# Nanobody variants against a DUF3240 domain-containing protein from Alphaproteobacteria

Target sequence: MTLCLLTITTPSAVEDVIVDWFLEQEDIGDFNSMPAFGHGSHEGKMSVAERVTGRSRKTMFQLHLSLPTVERILAKLKKDFAGTEIHYMMSPLMRAGDLTAYEA

Starting nanobody, numbered sequentially along the chain: EVQLQASGGGLVQAGGSLRLSCAASRSLDDFLIMGWYRQAPGKQRELVASIVGDNYKYYPDSVKGRFAISRDNAENTVYLQMNSLKPEDTAVYYCNTVLSDDEQFWGQGTQVTVSS

Modelled complex:
């Protein structure tokens, strides 16, 4: 089973909606969110301040999931959040875990 | 600049229905979130329906199954269909839109009164 890091970037305004949506998925465990800025984006939903500065406020989510779970989550996100600009990155993970369980 | 005009409130008997309308001065595709809030006297404003993007809808338990939010892109209008109304639904209802950095625009309220 391939362990993946899924990174999801959304507009900052939908952070709480996305958090709640992730929490409703039974096959998602813990995840993190981080503030970020997007540069060079073209979003028709940008505020005046974002258009003036040339940067947009984003939230990045990181999830550790199996590859089959990532594929299901991405398909559901695409369906549920059509019309919301969401970017994803998927990378393989060598290992992940709680530090108390780490063994070299 | 965004202007929102809410309408469709009124007096209705318990168990009845109303449809609220929120006409926007711009294309609905310019907004990330569209929603309806309500505020009863002496209470804080609370969300009663929202739609994110094209189709992701949320309702709190107090109205789930009775209220339905929808959008009409051709008319730049967001609707709230309210069915099976109860006296506790009595409030001023506000429509709201949100851009990507939480910039928000609010309509003027429309009064909904549900008599027992």
């Amino acid at each position: 089973m391939t362990l993946c890091l899924l990174t999801i970037t959304t507009p900052s305004a939908v952070e709480d909606v996305i958090v709640d949506w992730f929490l409703e998925q039974e096959d998602i465990g813990d995840f993190n969110s981080m503030p970020a800025f997007g540069h060079g984006s073209h979003e028709g939903k940008m505020s005046v301040a974002e258009r003036v500065t040339g940067r947009s406020r984003k939230t990045m989510f990181q999830l550790h999931l199996s590859l089959p779970t990532v594929e299901r989550i991405l398909a559901k996100l695409k369906k549920d959040f059509a019309g919301t600009e969401i970017h994803y990155m998927m990378s393989p993970l060598m290992r992940a875990g709680d530090l108390t369980a780490y063994e070299a | 600049e965004v202007q929102l005009q809410a309408s469709g409130g009124g007096l209705v008997q318990a168990g009845g229905s109303l449809r609220l309308s929120c006409a926007a001065s711009r294309s609905l595709d310019d907004f990330l979130i569209m929603g309806w809030y309500r505020q009863a006297p002496g209470k804080q404003r609370e969300l009663v329906a929202s739609i994110v993007g094209d189709n992701y809808k949320y309702y709190p338990d107090s109205v789930k199954g009775r209220f339905a939010i929808s959008r009409d892109n051709a008319e730049n209008t967001v609707y709230l269909q309210m069915n099976s109304l109860k006296p506790e639904d009595t409030a001023v209802y506000y429509c709201n839109t949100v851009l990507s950095d939480d910039e928000q625009f609010w309509g003027q309220g429309t009064q909904v009164t549900v008599s027992s």

All structures and binding changes described here are computational predictions, not experimental observations.

## Variant 1

Q: How does the starting nanobody respond to p.Asn55Asp/p.Tyr56Val in CDR2?

A: It is predicted to bind much more weakly, with no reliable pose. The binder's Tyr56 originally lies against the target's Val17, Trp21, Asp80 and Phe81, a largely hydrophobic helical patch that valine is probably too short to cover. Asp55 may also be repelled by target Asp80.

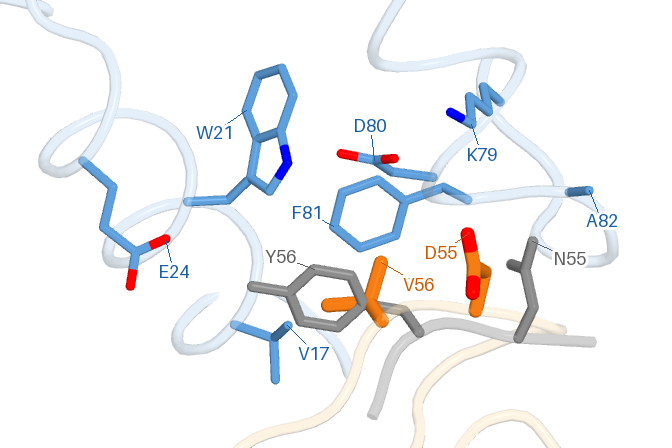
Close-up of p.Asn55Asp/p.Tyr56Val near target Val17, Trp21, Asp80 and Phe81, with old side chains gray, new ones orange and target residues blue. In every panel, a dashed line is a polar contact in that particular model; the description keeps to bonds found in a majority of the models.

## Variant 2

Q: What follows from p.Asp30His/p.Leu32Tyr/p.Tyr56Leu/p.Asp101His?

A: The set is predicted to be very damaging, and the pose is uncertain. Tyrosine may crowd the spot where binder Leu32 meets target Pro11, Val14, Lys45 and Thr84. The ring at 56 also goes, as does Asp101's hydrogen bond to target Ser47, so no single cause emerges.

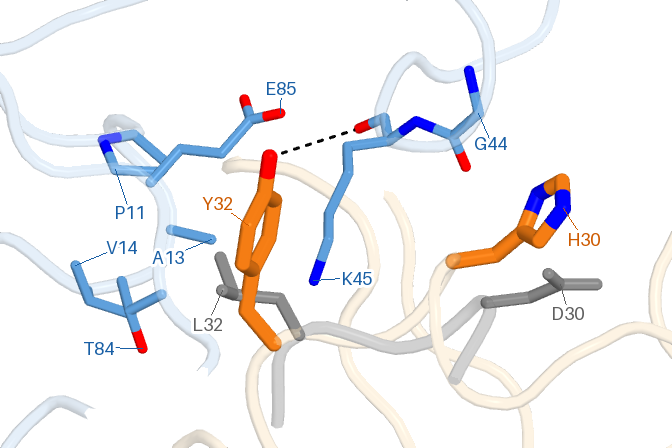
The p.Asp30His/p.Leu32Tyr edits beside target Pro11, Val14, Lys45 and Thr84.

## Variant 3

Q: How does p.Ile33Val/p.Leu99Trp/p.Asp101Glu/p.Glu103Arg compare with the incumbent, still the starting design?

A: By the model, it is less likely to bind, and it cannot be placed with confidence. In the incumbent, Ile33 touches target Val14, while Leu99 and Asp101 engage target Ser47. Resizing these side chains together may spoil the fit.

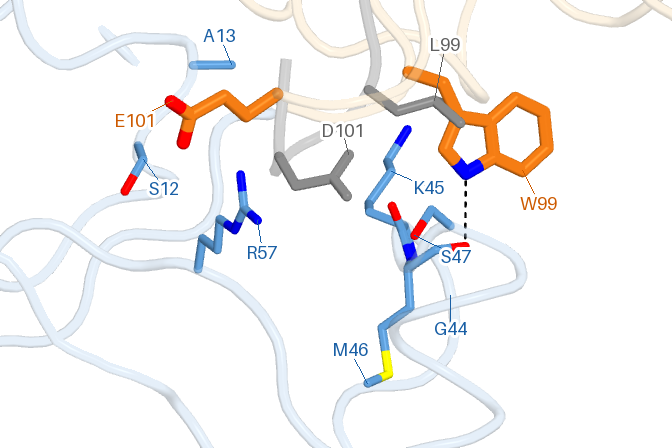
The p.Leu99Trp/p.Asp101Glu edits near target Met46, Ser47 and Arg57.

## Variant 4

Q: What does p.Phe31Trp/p.Leu99Gly do?

A: The pair is computed to be unfavorable, without a dependable pose. Glycine removes the side chain that rests on target Ser47 and may loosen CDR3. Tryptophan enlarges a CDR1 residue that only grazes target Lys45.

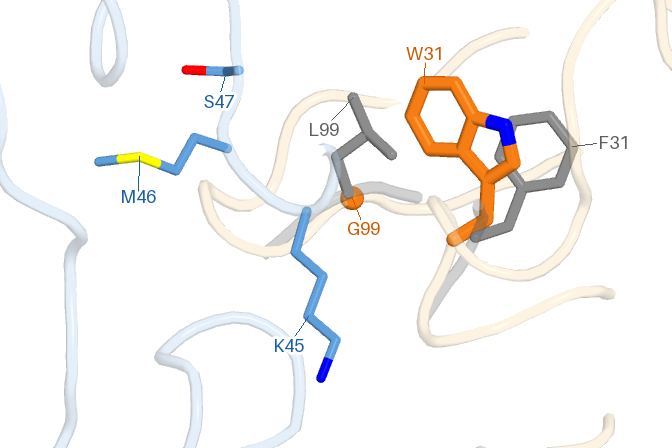
The p.Phe31Trp/p.Leu99Gly edits with target Lys45, Met46 and Ser47.

## Variant 5

Q: How does p.Asp29Glu/p.Leu32Ile/p.Gly53Tyr/p.Glu103Trp fare?

A: Weaker binding is predicted, and the pose is unresolved. Binder Gly53 skims the target's Ala82–Thr84 loop, where a tyrosine may lack room. Isoleucine also reshapes the side chain facing target Pro11 and Val14, so either edit could contribute.

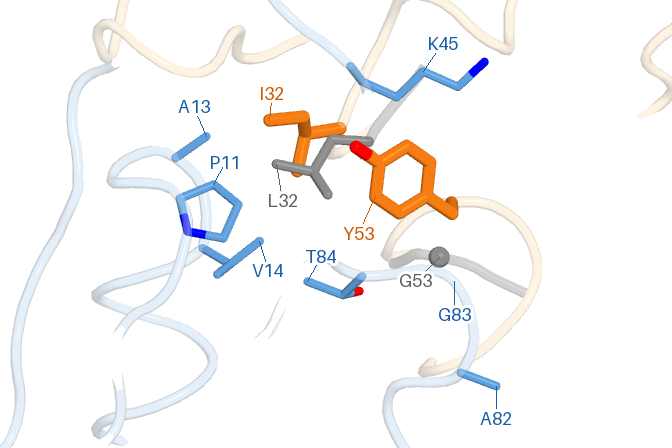
The p.Leu32Ile/p.Gly53Tyr edits near target Pro11, Val14 and Ala82–Thr84.

## Variant 6

Q: What is the effect of p.Asn55Ser/p.Leu99Asp?

A: It is predicted to be damaging, with no trustworthy pose. Binder Asn55 only brushes target Lys79, Asp80 and Ala82. Replacing Leu99 with a charged group could matter more while that position lies against target Ser47, but the edits are not separated.

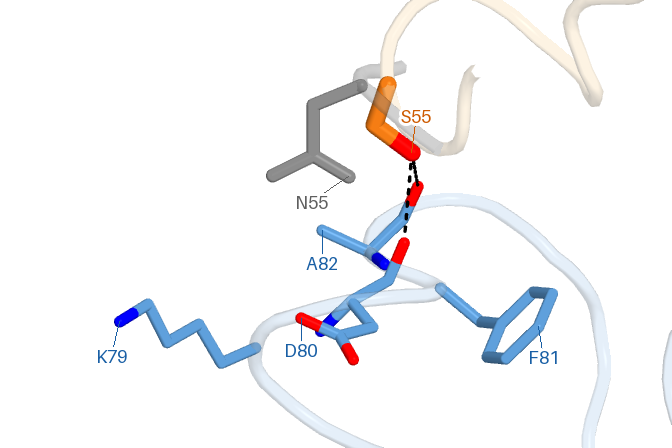
The p.Asn55Ser edit beside target Lys79, Asp80 and Ala82.

## Variant 7

Q: What happens with p.Ser100His/p.Asp102Gln in CDR3?

A: The variant is predicted to bind much more tightly and becomes the incumbent. Asp102 merely rested on target Ala13. Gln102 lies against Pro11 and Ala13 and hydrogen-bonds to the target backbone at Ser12, Ala13 and Arg57. Its long, neutral amide can both donate and accept hydrogen bonds, which plausibly suits exposed backbone.

His100 makes only glancing contact, giving up Ser100's bonds to target Ser12, Ala13, Lys45 and Glu50. The binder also resettles: Ile33 reaches target Ala13, Val52 reaches Val14 and Asp101 reaches Met46, while Asp29's bond to Lys45 and Leu99's contact with Ser47 disappear. Both edits carry forward and share the credit.

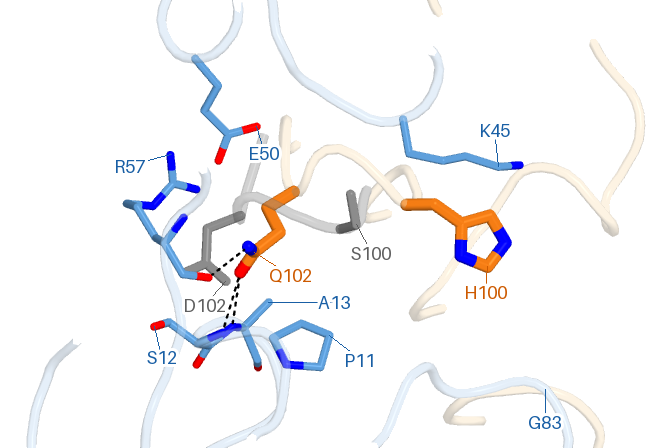
The p.Ser100His/p.Asp102Gln edits near target Pro11–Ala13, Lys45 and Arg57, with the old binder laid onto the new pose.

## Variant 8

Q: What does p.Ile33Thr/p.Tyr58Met do to the incumbent?

A: The pair is predicted to be tolerated, with essentially no change, so the incumbent stays. Binder Thr33 loses most of isoleucine's contact with target Ala13 and Val14, while Met58 gains contact with target Val17. These nonpolar changes may cancel.

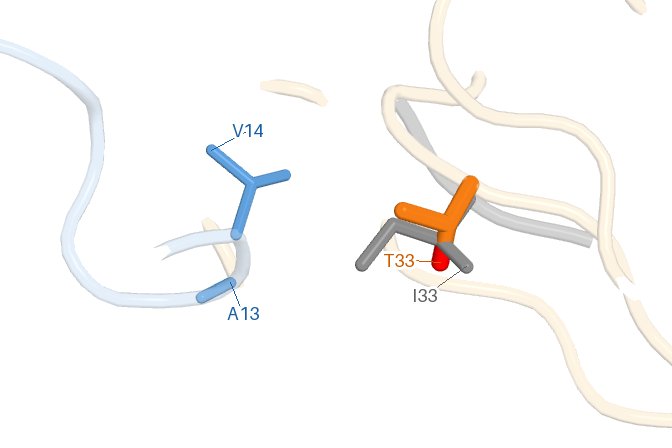
The p.Ile33Thr edit beside target Ala13 and Val14.

## Variant 9

Q: How does p.Asp54Glu/p.His100Asn perform?

A: It is far less likely to bind, by the model. Binder Glu54 keeps the backbone hydrogen bond to target Ala82, and Asn100 bonds to the backbone of target Lys45. However, the contacts that Ile33, Val52 and Asp101 gained in variant 7 vanish. The new hydrogen bonds may come at the cost of a better-packed pose.

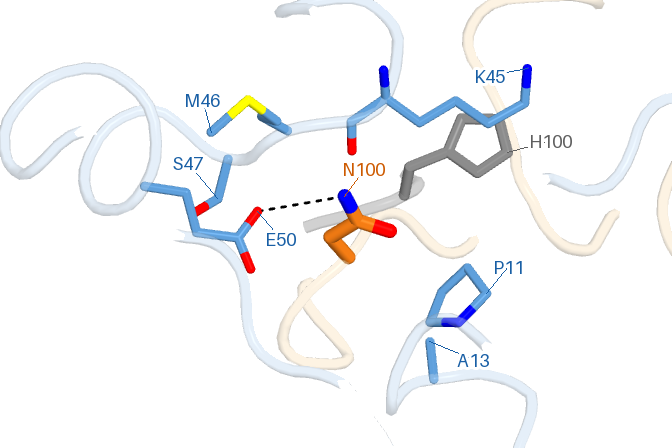
The p.His100Asn edit near target Lys45, Met46 and Glu50, with the old binder laid onto the new pose.

## Variant 10

Q: What comes of p.Leu32Tyr/p.Val52Asp/p.Tyr58Asn/p.Gln102Leu?

A: These edits are computed to be highly unfavorable, leaving the pose in doubt. Asp52 puts a charge where valine meets the target's hydrophobic Val14, Val17 and Phe81. Leu102 cannot make glutamine's side-chain hydrogen bonds, and Tyr32 adds bulk near target Pro11. Any of these could be costly.

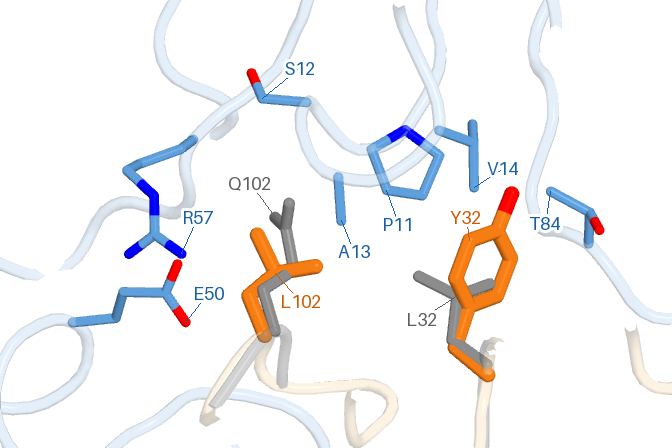
The p.Leu32Tyr/p.Gln102Leu edits near target Pro11–Val14 and Arg57, with the variant laid onto the earlier pose.

## Variant 11

Q: Where does p.Leu32Ile/p.Asp54Gln leave binding?

A: The variant is predicted to bind more weakly. Binder Ile32 keeps target Pro11 but loses Val14, whereas Gln54 preserves aspartate's contacts with target Ala82. This suggests that leucine's shape matters at 32, beyond its hydrophobicity.

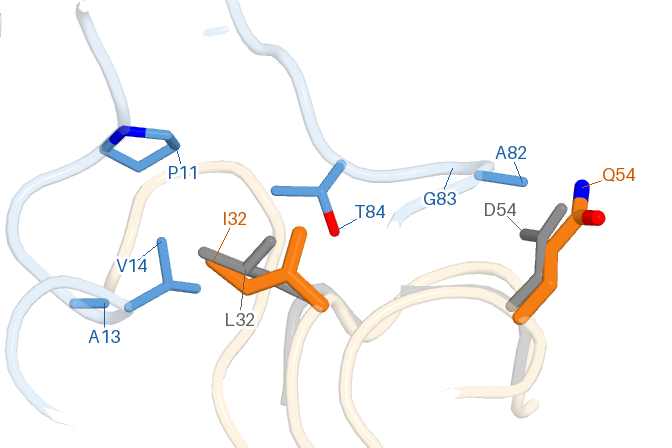
The p.Leu32Ile/p.Asp54Gln edits with target Pro11, Val14 and Ala82.

## Variant 12

Q: What is the result of p.Val52Gln/p.Tyr56Leu in CDR2?

A: Much weaker binding is predicted, and no convincing pose emerges. Binder Val52 and Tyr56 both cover target Val17 and Phe81. Making the first polar and the second smaller probably undermines this shared hydrophobic contact.

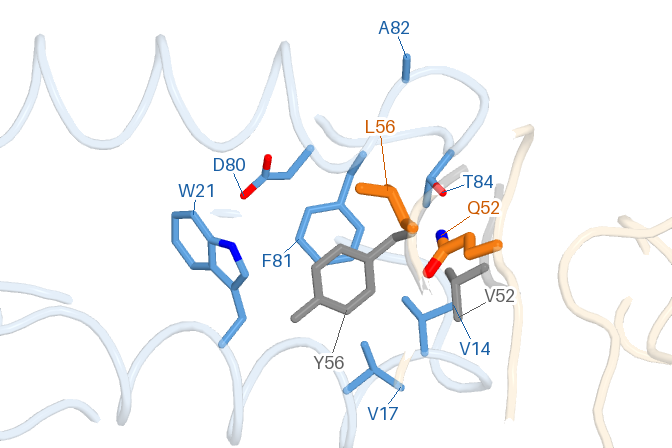
The p.Val52Gln/p.Tyr56Leu edits near target Val17, Trp21 and Phe81, with the variant laid onto the earlier pose.

## Variant 13

Q: How about p.Tyr56Leu/p.Gln102Glu?

A: This pair is predicted to be damaging. Binder Leu56 retains only Phe81 from the tyrosine's target patch. Glu102 loses glutamine's hydrogen bonds and brings a negative charge near target Glu50, probably causing repulsion. Binder Asp54 also leaves target Ala82, and Tyr58's new contacts with target Asp16 and Val17 apparently do not compensate.

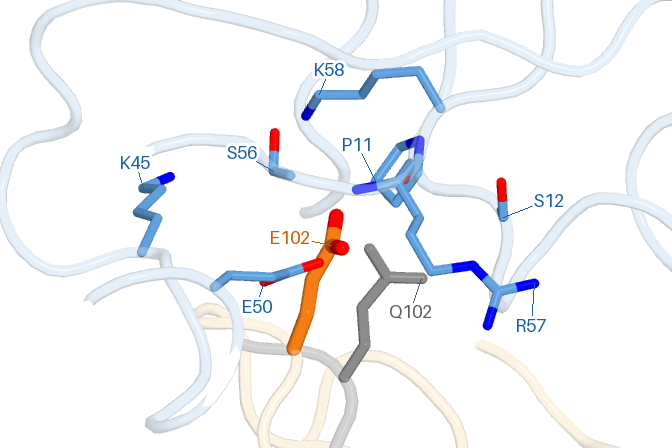
The p.Gln102Glu edit near target Ser12, Glu50 and Arg57.

## Variant 14

Q: What does the model make of p.Gly53Lys/p.Gln102Asn?

A: It finds the variant less likely to bind. The shorter Asn102 still hydrogen-bonds to target Ser12 and Ala13, but loses Pro11 and the bond to Arg57's backbone. Binder Lys53 rests on target Gly83, while neighboring Asp54 loses its bond to Ala82. Reduced reach at 102 or crowding at 53 could be responsible.

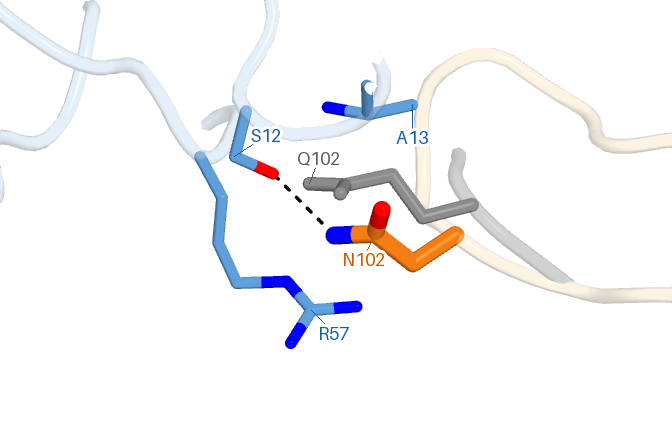
The p.Gln102Asn edit with target Ser12, Ala13 and Arg57, the old binder laid onto the new pose.

## Variant 15

Q: What does p.Asp54Phe/p.Tyr58Thr do in CDR2?

A: It is predicted to be advantageous, and both edits pass into the new incumbent. Binder Phe54 keeps the backbone bond to target Ala82 and lies across Ala82 and Gly83, small residues that may suit a flat, nonpolar ring. Thr58 packs against target Val17, whereas tyrosine only grazed Asp20. Either edit may supply the gain.

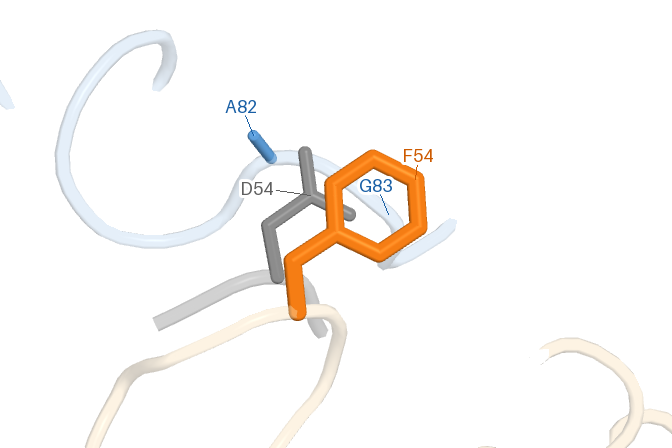
The p.Asp54Phe edit beside target Ala82 and Gly83.

## Variant 16

Q: How does p.Asp30Glu/p.Met34Leu/p.Leu99Asp/p.Asp101Arg compare with the incumbent?

A: It is predicted to bind more tightly and takes over, with all its edits. Binder Asp101 had only slight contact with target Ser47 and Glu50. Arg101 lies along Met46 and Glu50, plausibly offering a long chain to the first and a complementary charge to the second. Binder His100 also gains a hydrogen bond to target Glu85.

Positions 30, 34 and 99 make no lasting target contact, and their contributions are unknown. Asp99 may be acceptable here, unlike in variant 6, because that position no longer rests on the target.

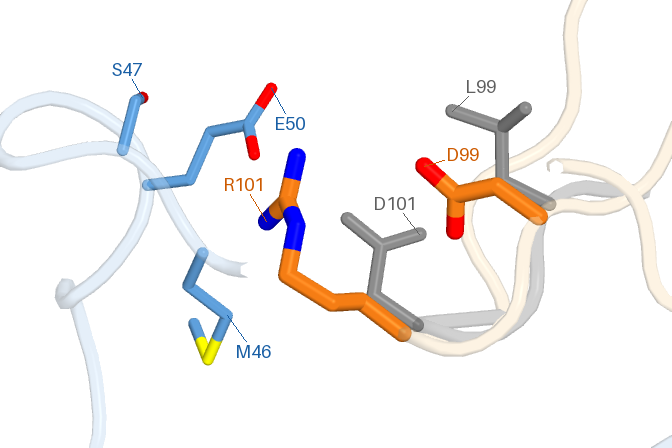
The p.Leu99Asp/p.Asp101Arg edits near target Met46, Ser47 and Glu50.

## Variant 17

Q: What follows from p.Phe54Gly/p.Thr58Arg/p.His100Asn/p.Arg101Asp?

A: The combination is computed to be strongly unfavorable. Binder Gly54 loses target Ala82 and Gly83, Asn100 loses Glu85, and Asp101 no longer packs against Met46 and Glu50. Arg58 forms a salt bridge with target Asp20 and CDR2 gains hydrogen bonds, but these apparently cannot offset the losses.

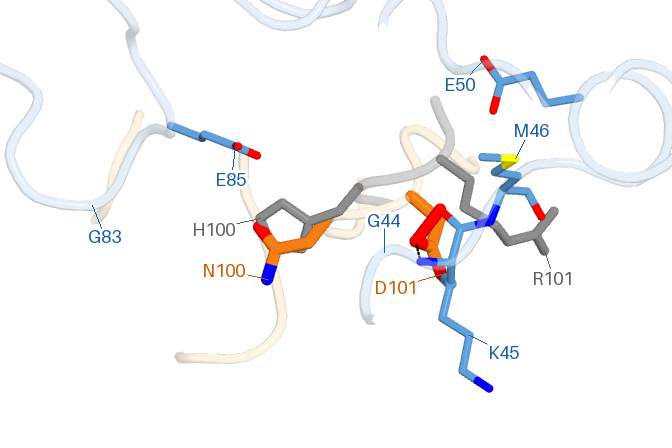
The p.His100Asn/p.Arg101Asp edits near target Met46, Glu50 and Glu85.

## Variant 18

Q: How does p.Phe54Asp/p.Tyr56His fare?

A: It is predicted to bind more weakly, so the incumbent stays. Binder Asp54 holds target Ala82 but loses Gly83. His56 keeps Phe81 but loses Val17, Trp21 and Asp80, suggesting that a smaller, more polar ring cannot replace tyrosine.

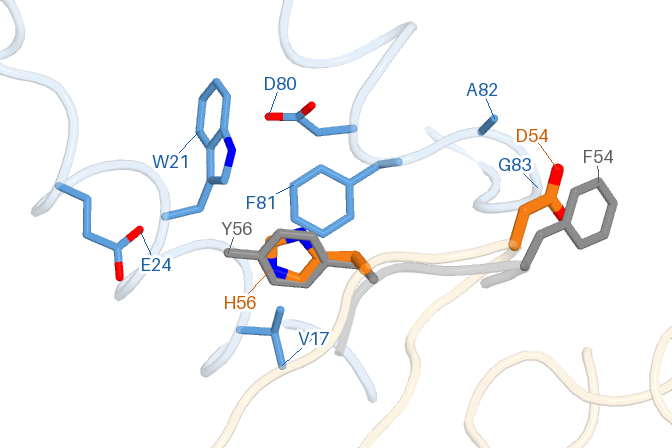
The p.Phe54Asp/p.Tyr56His edits with target Val17, Trp21 and Asp80–Gly83.

## The resulting design

The best design is variant 16, which also carries the edits of variants 7 and 15. It is predicted to bind much more tightly than the starting nanobody, and its interface is modelled with confidence.

Final sequence: EVQLQASGGGLVQAGGSLRLSCAASRSLDEFLILGWYRQAPGKQRELVASIVGFNYKTYPDSVKGRFAISRDNAENTVYLQMNSLKPEDTAVYYCNTVDHRQEQFWGQGTQVTVSS

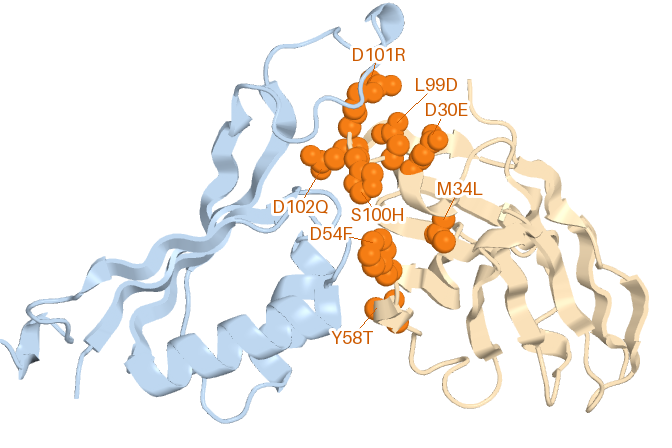
The final complex, with the target pale blue, the binder pale orange and side chains that differ from the start as orange spheres.

## What this target wants

The predictions favor hydrophobic coverage from CDR1 and CDR2. Binder Leu32 and Ile33 cover the target's Pro11, Ala13 and Val14. Val52 and the large ring of Tyr56 cover the helical patch around target Val17 and Phe81, with Thr58 at its edge, and Phe54 lies on target Ala82 and Gly83.

In CDR3, they favor matched polar groups: His100 toward target Glu85, a long, positive Arg101 along target Met46 and Glu50, and a neutral Gln102 long enough to reach the target backbone at Ser12, Ala13 and Arg57.

They argue against replacing Leu32, enlarging Gly53, making 52 polar, shrinking Tyr56, placing asparagine at 100, or shortening or charging Gln102. Extra hydrogen bonds do not appear to repay lost packing. Since every variant combines edits, each of these single-position preferences remains an inference.